The target was a bacterial rhodanese-like domain-containing protein.

Target sequence: MNFVKNLTLSQVNSMIETLIQEMNLDQVYQAFQTPPENTVFLDIRRPEEWAEGVIPGAETIRLNNLNQVLEKLDKSKTYIVICRSGFRSEIACQEMAEAGFKNLFNFADGMLAWYEKGYPTAQVNT

Starting nanobody, numbered sequentially along the chain: QVQLQESGGGLVQAGGSLRLSCAASGRTSGNFAIGWFRQAPGKEREFVAAITWSSGDTKYVDSVKGRFTISRDNSKNTVYLEMNSLKPEDTAVYYCGAEDSLTDISEKPERYDYWGQGTQVTVSS

Backbone model:
């Protein structure tokens, strides 16, 4: 059975969009304080941006490398995807959804909001 | 997912005008800025002008203020650079790029993660 042959582009895009949810700053901070089981904070910014500080415990995989490592990631986990302002992380979520990831959250306010609020950060050895 | 396509370049005489277009494709939030940069032979890519998508804030390099106007058309997902009173020193390949932004605009090309292929602008004396 080949359902892909019978779907329009609009129907495929709608299915992908239902896999991706938005999280605001308060929601991401609550998840940071009390991490849900099986949840990964994934920072997809560039290494020079990680040097400015990441959410503690976040995995770091720059966006340009993400497609090359998707098969190594556990697709059953929940991912909170992070960039500077939510722009790149939304794109990363779309790529991950197309690759079969089911539990995706885009940090819509991004690290700009995290820094402005003065929330904790960690250094990454890049 | 995000693709940028420049158009509108060409050959023009000094004092003339051109309008460059940067068409963006892809469905994203408005948390980005589109910037125009230019690169003349033997020089580094330099900032020209940018506009934030949601807030409409603009920034220009001093050498183009009063001559260039950046704008966007939400219905067409397109950013325009209206270039008037063109000078031979404006000759360059013009690129549009996109960066994560809420209200700030970076003049550094390293902050822009997506780029078009460029369009040539040649201003004859």
């Amino acid at each position: 059975m080949n359902f892909v042959k019978n779907l329009t582009l609009s129907q495929v895009n709608s299915m992908i969009e239902t896999l991706i949810q938005e999280m605001n700053l308060d929601q991401v901070y609550q998840a940071f304080q009390t991490p849900p089981e099986n949840t990964v904070f994934l920072d997809i910014r560039r290494p020079e941006e990680w040097a400015e500080g990441v959410i503690p415990g976040a995995e770091t995989i720059r966006l340009n490398n993400l497609n090359q490592v998707l098969e190594k990631l556990d697709k059953s986990k929940t991912y909170i995807v992070i960039c500077r302002s939510g722009f790149r992380s939304e794109i990363a979520c779309q790529e991950m959804a197309e690759a079969g990831f089911k539990n995706l959250f885009n940090f819509a306010d991004g690290m700009l909001a995290w820094y402005e609020k003065g929330y904790p950060t960690a250094q990454v050895n890049t | 997912q995000v693709q940028l396509q420049e158009s509108g370049g060409g050959l023009v005489q000094a004092g003339g005008s051109l309008r460059l277009s940067c068409a963006a494709s892809g469905r994203t939030s408005g948390n980005f800025a589109i910037g125009w940069f230019r690169q003349a032979p033997g020089k580094e890519r330099e900032f020209v002008a940018a506009i934030t998508w949601s807030s409409g804030d603009t920034k220009y390099v001093d050498s183009v203020k009063g001559r260039f106007t950046i704008s966007r058309d939400n219905s067409k997902n397109t950013v325009y650079l209206e270039m008037n009173s063109l000078k031979p020193e404006d000759t360059a390949v013009y690129y549009c790029g996109a960066e994560d932004s809420l209200t700030d605009i970076s003049e550094k090309p390293e902050r822009y993660d997506y780029w078009g292929q460029g369009t040539q602008v040649t201003v004859s004396s």

All structures and outcomes below were computational predictions of the binding interface, not measurements.

Round 1 made the mutations F32L and E99Q in the starting nanobody, the first incumbent. Its Phe32, in CDR1, lay against the target's Phe87, while Glu99, in CDR3, only grazed the target's Arg84 and Phe87. When the pair was introduced, the predicted complex was weaker, and both were discarded. The variant had no reliable pose, so the cost of a smaller hydrophobic side chain could not be separated from that of a lost charge.

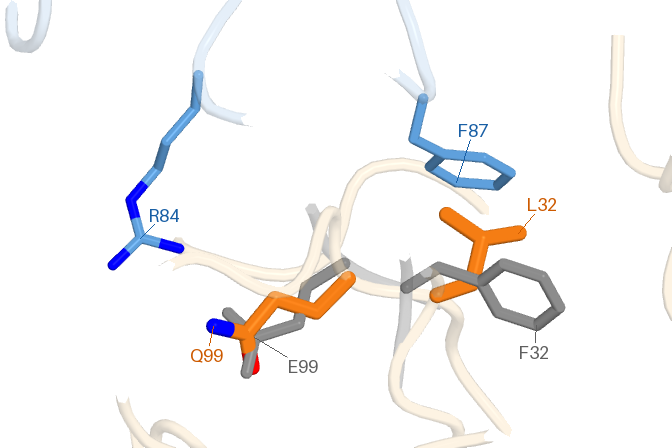
F32L and E99Q overlaid on the earlier pose near the target's Arg84 and Phe87, with old side chains in gray, new ones in orange and target residues in blue. Here and below, any dashes link polar atoms that lie close in one sampled model; the text goes by what most predictions agree on, which may be fewer bonds.

Round 2 combined R27H and D100E. In CDR1, Arg27 formed a salt bridge with the target's Glu17. In CDR3, Asp100 hydrogen-bonded to the target's Arg84 and Ser85, rested against Phe87 and paired with the charge of Arg88. After these mutations, the binder was predicted to hold the target more loosely than the incumbent did, and neither was kept. Its placement was uncertain, though giving up the arginine's salt bridge may have contributed.

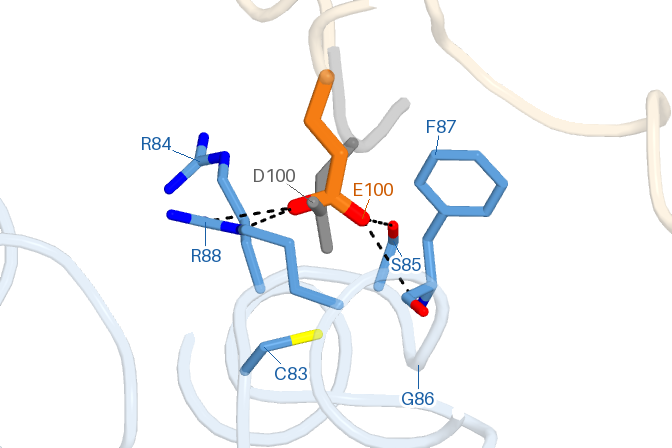
D100E beside target residues Cys83 through Arg88.

Round 3 tested S54I, D104Y and R111D. Ser54, in CDR2, had no lasting contact with the target. In CDR3, Asp104 made a salt bridge with the target's Arg84, and Arg111 brought a like charge near that same residue. With all three present, the binder's hold was expected to loosen, so the incumbent stayed. No dependable pose emerged. Any relief from removing the repulsion may have been outweighed by losing the salt bridge.

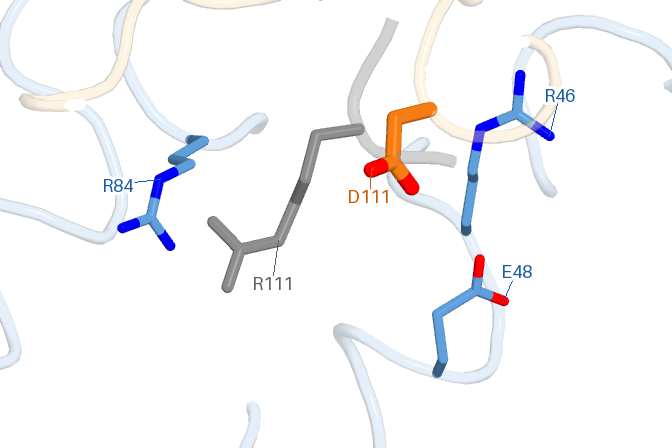
R111D with the target's Arg46, Glu48 and Arg84.

Round 4 brought together R27H, T28R and D100E. Arg27 and Asp100 still held their salt bridges to the target's Glu17 and Arg88, and Thr28, in CDR1, sat against the target's Phe87. The model indicated that these mutations strengthened the interface, and the variant became the incumbent.

His27 only brushed the target, but Arg28 lay against the target's Glu90 and made a backbone hydrogen bond to it. Glu100 retained the salt bridge to Arg88 and hydrogen-bonded to the target backbone at Ser85, Gly86 and Phe87. Such a run of backbone amides is a natural site for a carboxylate. The binder's Gly26 also gained a hydrogen bond to the target's Gln94, while its Ser29 and Asn31 lost some of theirs. Because this variant differed from that of round 2 only by T28R, that mutation made the difference in this background, perhaps by settling CDR1 against an acidic patch.

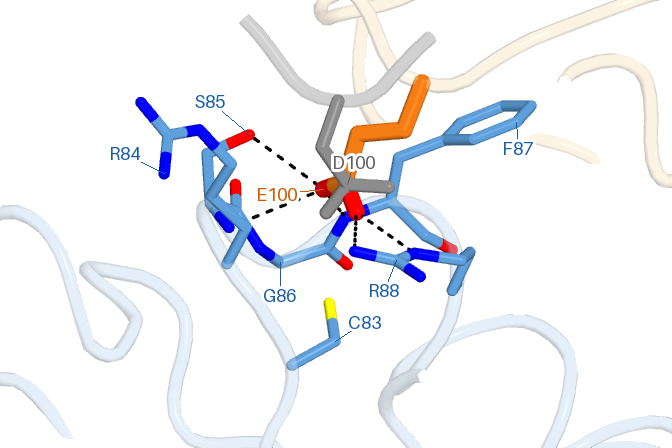
D100E and the target segment from Cys83 to Arg88.

Round 5 paired G30K with F32L, both in CDR1. Gly30 made no stable contact, and Phe32 rested on the target's Phe87. When these were introduced, the predicted complex was tighter, and both passed into the new incumbent.

Lys30 did not engage the target, and Leu32 kept the contact with Phe87. The binder's His27 and Ala98 now also met that ring, and its Ser29 recovered a backbone hydrogen bond to the target's Glu90. A smaller side chain at 32, or a less flexible backbone at 30, may have let the loop fit more closely. F32L had appeared in the weaker variant of round 1, so any benefit probably depended on context.

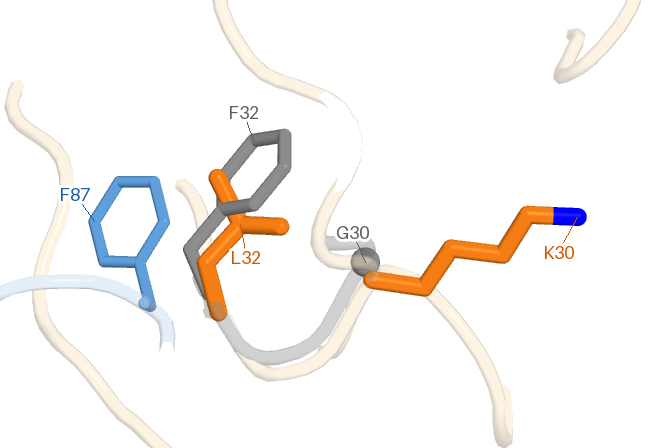
F32L and G30K with the target's Phe87.

Round 6 altered CDR3 with E100M, D113Q and Y114H. Glu100 bound the target's Arg84 to Arg88 segment, Asp113 formed a salt bridge with the target's Arg46 and touched Leu63, and Tyr114 lay on the target's Phe87 and Ile91. After these mutations, the binder was predicted to hold on far more loosely than the incumbent, which remained. The variant could not be placed with confidence. Removing both acids from a surface rich in arginine was a likely cause.

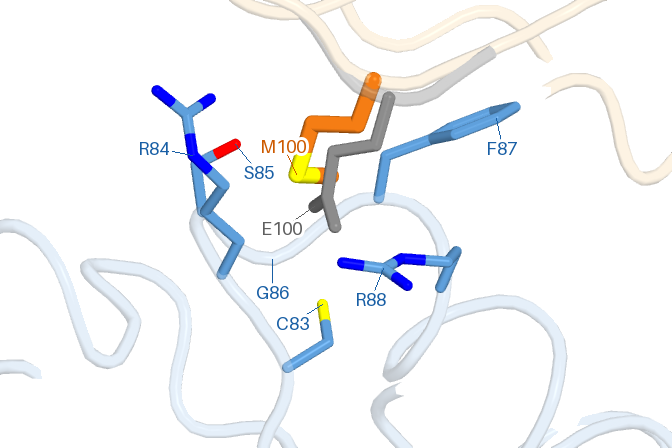
E100M overlaid on the earlier pose beside target residues Cys83 through Arg88.

Round 7 tried L102F and Y114F in CDR3. Leu102 contacted the target's Ser85 and Leu112, and Tyr114 covered the target's Phe87 and Ile91. With both present, the hold was expected to loosen, and they were dropped. Phe102 kept Leu112 but lost Ser85, whereas Phe114 kept both partners and added the target's Leu63. The rigid ring at 102 may have fitted less well than leucine, although the contacts did not clearly explain the decline.

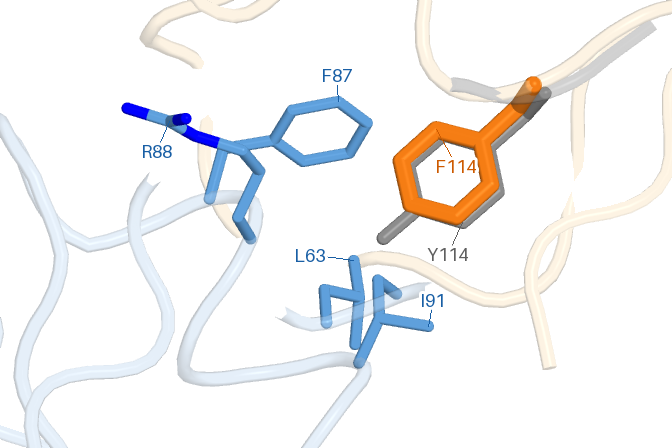
Y114F among the target's Leu63, Phe87, Arg88 and Ile91.

Round 8 combined E100R with Y114F. Glu100 was paired with the target's Arg88 and the adjoining backbone, and Tyr114 leaned on the target's Phe87 and Ile91. The model indicated a greatly weakened interface, and the incumbent stood. The binder adopted a different pose, in which Arg100 formed salt bridges with the target's Glu22 and Glu90, and Phe114 retained only Phe87. Reversing the charge probably drove CDR3 away from Arg88, and the new salt bridges did not compensate.

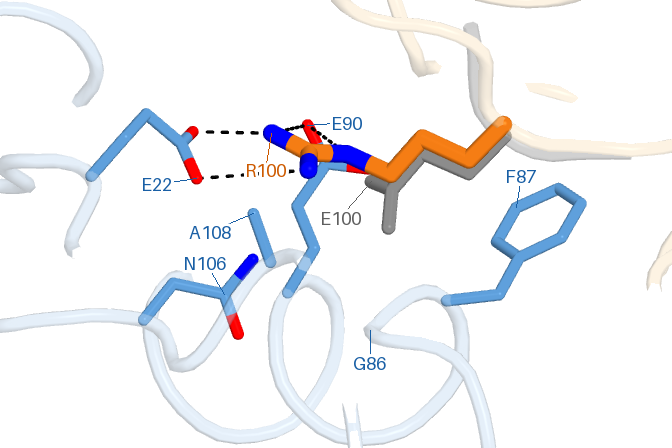
E100R with the target's Glu22, Phe87 and Glu90, the old binder overlaid on the new pose.

Round 9 introduced R28I, E110Q and R111K. Arg28 by now touched the target's Glu17 and made both a salt bridge and a backbone hydrogen bond with Glu90. In CDR3, Glu110 skimmed the target's Arg46, to which Arg111 made a backbone hydrogen bond despite their like charges. When the three were introduced, the predicted complex was much weaker, and none was retained. There was no trustworthy pose, but isoleucine could not have replaced the charge pairing of Arg28.

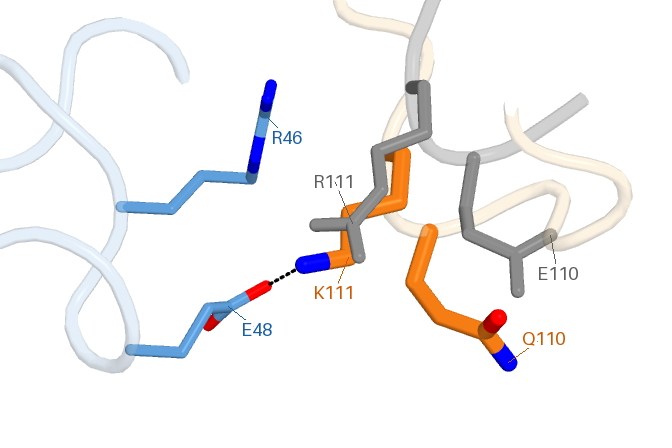
R111K and E110Q near the target's Arg46 and Glu48.

Round 10 made S29Y and Y114L. Ser29, in CDR1, sat against the target's Phe87 and made a backbone hydrogen bond to Glu90, while Tyr114 contacted the target's Phe87 and Ile91. After these mutations, the binder was predicted to grip more loosely than the incumbent, and both were set aside. Leu114 preserved both contacts, but Tyr29 found no stable partner. The pose shifted, and the binder's Gln1 and Gly26 lost their hydrogen bonds to the target's Gln94. Tyrosine may have been too bulky for the space that serine occupied.

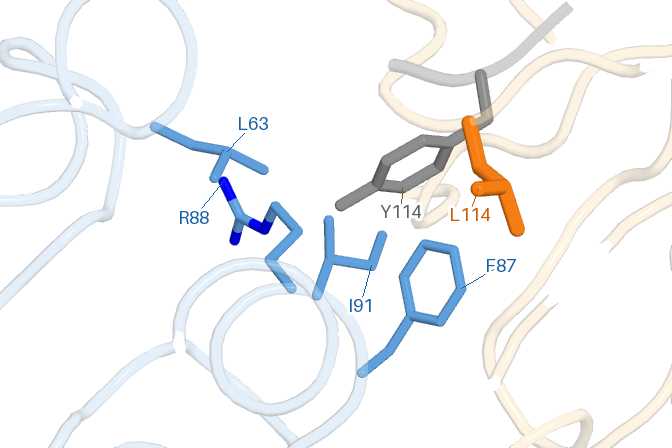
Y114L beside the target's Leu63, Phe87, Arg88 and Ile91.

Round 11 tested L32I and E100L. Leu32 lay on the target's Phe87, and Glu100 supplied hydrogen bonds and the salt bridge to the target's Arg88. With both present, the hold was expected to loosen sharply, leaving the incumbent unchanged. No convincing pose was found. A leucine side chain can neither accept hydrogen bonds nor balance an arginine, which made position 100 the likelier source of the loss.

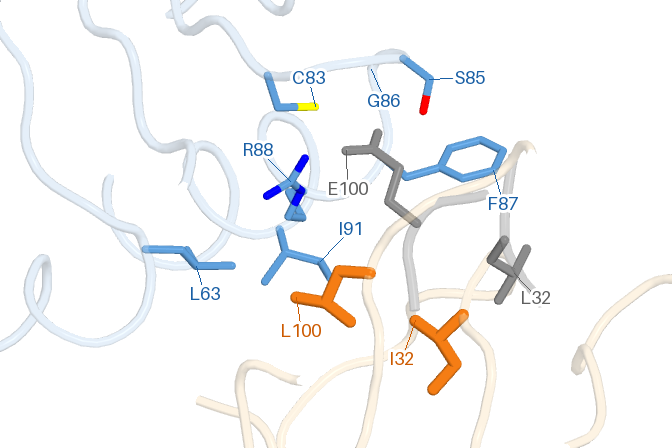
E100L and L32I with the target's Ser85, Gly86, Phe87 and Arg88.

Round 12 paired G26S with E99T. Gly26, in CDR1, made a backbone hydrogen bond to the target's Gln94, and Glu99 had only a glancing contact with the target's Phe87. The model indicated that these mutations severely weakened the interface, and they were discarded. The pose was unresolved, and the old contacts explained little. Glycine may have allowed a backbone shape unfavorable to serine, or Glu99 may have supported its own loop.

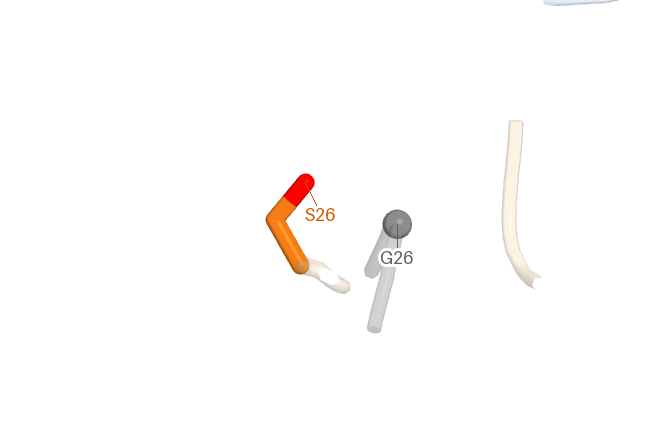
G26S overlaid on the earlier pose, with no target residue near enough to be drawn.

Round 13 applied R28T and L32F, restoring two starting residues. Arg28 engaged the target's Glu17 and Glu90, and Leu32 rested against the target's Phe87. When both were introduced, the predicted complex was far weaker, and the incumbent remained. The binder had no reliable placement. The result agreed with rounds 2 and 4 in favoring arginine at 28, although the larger ring at 32 could have contributed.

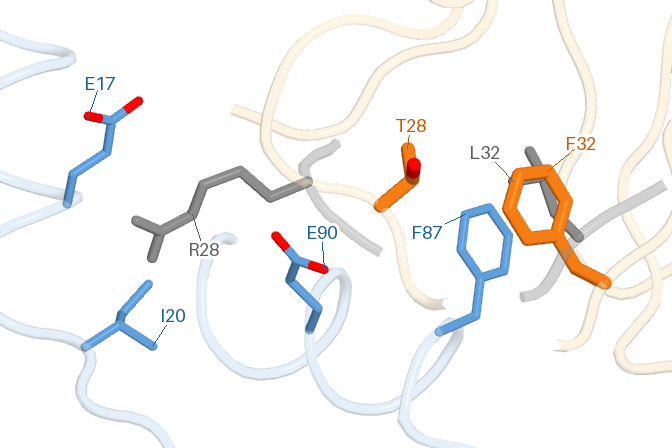
R28T and L32F with the target's Glu17, Ile20, Phe87 and Glu90.

Round 14 combined E100N and L102F. Glu100 held the target's Arg84 to Arg88 segment, and Leu102 touched the target's Ser85 and Leu112. After these mutations, the binder was predicted to hold on much more loosely than the incumbent, and neither was kept. No confident model of the complex resulted. Asparagine can form hydrogen bonds but is shorter and neutral, so polarity alone was perhaps insufficient, though L102F clouded that inference.

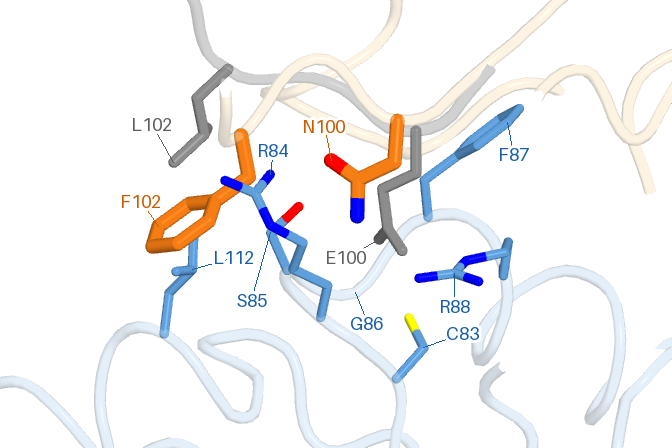
E100N and L102F overlaid on the earlier pose near the target's Ser85, Arg88 and Leu112.

Round 15 tried L102T and Y114D. Leu102 reached the target's Ser85 and Leu112, and Tyr114 covered the target's Phe87 and Ile91. With both present, the hold was expected to loosen greatly, so the incumbent stayed. The pose was uncertain. Both replacements were smaller and more polar, and probably covered these largely hydrophobic patches poorly.

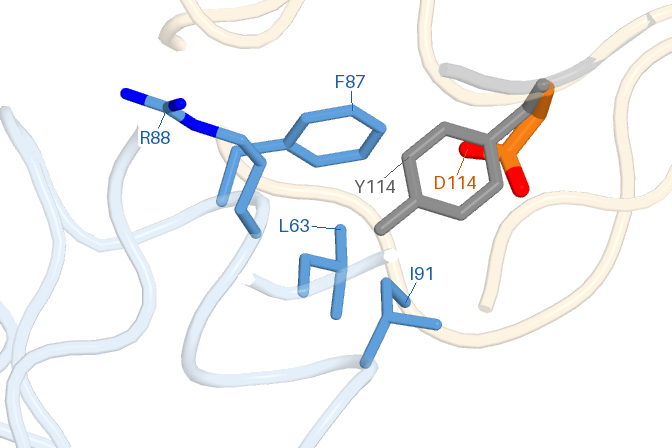
Y114D overlaid on the earlier pose near the target's Leu63, Phe87, Arg88 and Ile91.

Round 16 made Y112G and Y114E in CDR3. The binder's Tyr112 only grazed the target's Arg46, whereas Tyr114 lay against the target's Phe87 and Ile91. The model indicated a much weaker interface, and the pair was dropped. Again no pose was dependable. An acid likely suited the hydrophobic patch poorly, even with the target's Arg88 nearby, and glycine may have made the loop too flexible.

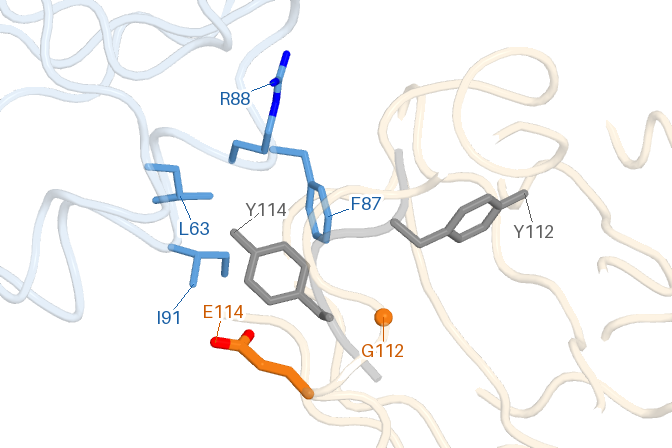
Y114E and Y112G overlaid on the earlier pose near the target's Leu63, Phe87, Arg88 and Ile91.

Round 17 tested S29T and L32V. Both old residues contacted the target's Phe87, and Ser29 also made a backbone hydrogen bond to Glu90. When these were introduced, the predicted complex was far weaker, and the incumbent stood. Val32 still met Phe87, but Thr29 lost stable contact. As in round 10, the pose shifted and the hydrogen bonds to the target's Gln94 disappeared. Both replacements for Ser29 thus suggested little room there, although neither was tested alone.

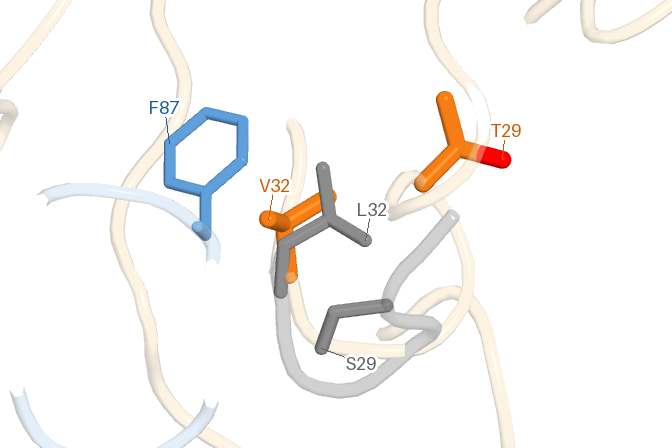
S29T and L32V with the target's Phe87, the old binder overlaid on the new pose.

Round 18 paired S54R with Y114L. Ser54 had no lasting target contact, and Tyr114 rested on the target's Phe87 and Ile91. After these mutations, the binder was predicted to hold the target more tightly than the incumbent did, and the variant replaced it.

Arg54 made no stable contact, and Leu114 only brushed Ile91, so local contacts did not explain the gain. Elsewhere, the binder's Arg28 gained hydrogen bonds to the target backbone at Glu17 and Ile20, and its Val2 took over from Gln1 in bonding to the target's Gln94. A small adjustment of the whole interface may have been responsible. The contrast with round 10 cast further suspicion on S29Y, but did not isolate either mutation made here.

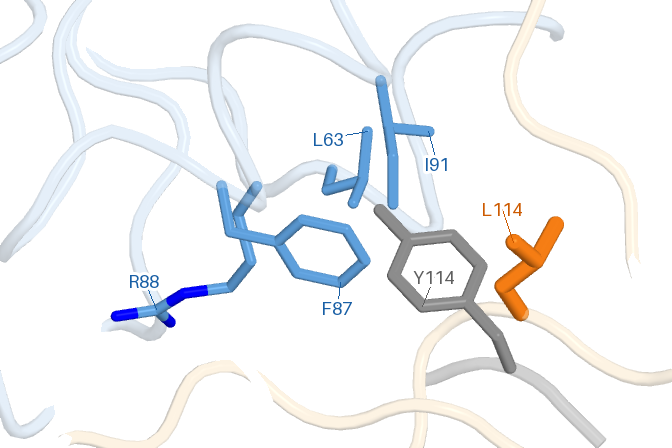
Y114L with the target's Leu63, Phe87, Arg88 and Ile91.

This variant was the best overall. It carried R27H, T28R, G30K, F32L, S54R, D100E and Y114L, had a confidently modelled interface, and was predicted to bind far better than the starting nanobody.

Final sequence: QVQLQESGGGLVQAGGSLRLSCAASGHRSKNLAIGWFRQAPGKEREFVAAITWRSGDTKYVDSVKGRFTISRDNSKNTVYLEMNSLKPEDTAVYYCGAEESLTDISEKPERYDLWGQGTQVTVSS

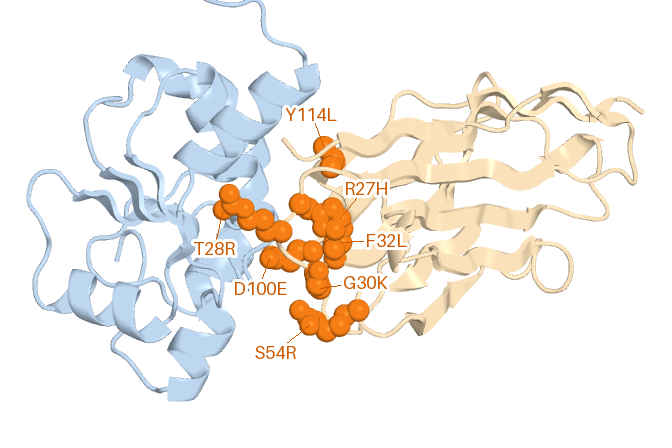
The whole final complex, with the target in pale blue, the binder in pale orange and the side chains that differ from the start as orange spheres.

The predictions favored a binder that surrounded the target's Phe87 and matched the charges on either side of it. Val2, Ser29, Leu32 and Ala98 of the binder enclosed that ring. Position 100 called for an acid, glutamate in the best design, to meet the target's Arg88 and the backbone from Ser85 to Phe87. Position 28 favored arginine, reaching toward the target's Glu17, Ile20 and Glu90. In support, the binder's Gly26 bonded to the target's Gln94, its Asn31 to Ser85, and its Leu102 covered the target's Leu112. Position 114 accommodated tyrosine or leucine beside the target's Ile91.

The predictions disfavored neutral or positive residues at 100, loss of arginine at 28, enlargement of Gly26 or Ser29, branching near the backbone at 32, replacement of Leu102, and acids at 114. Since every round changed several residues, these preferences were inferences from combinations, strongest for the acid at 100 and the arginine at 28.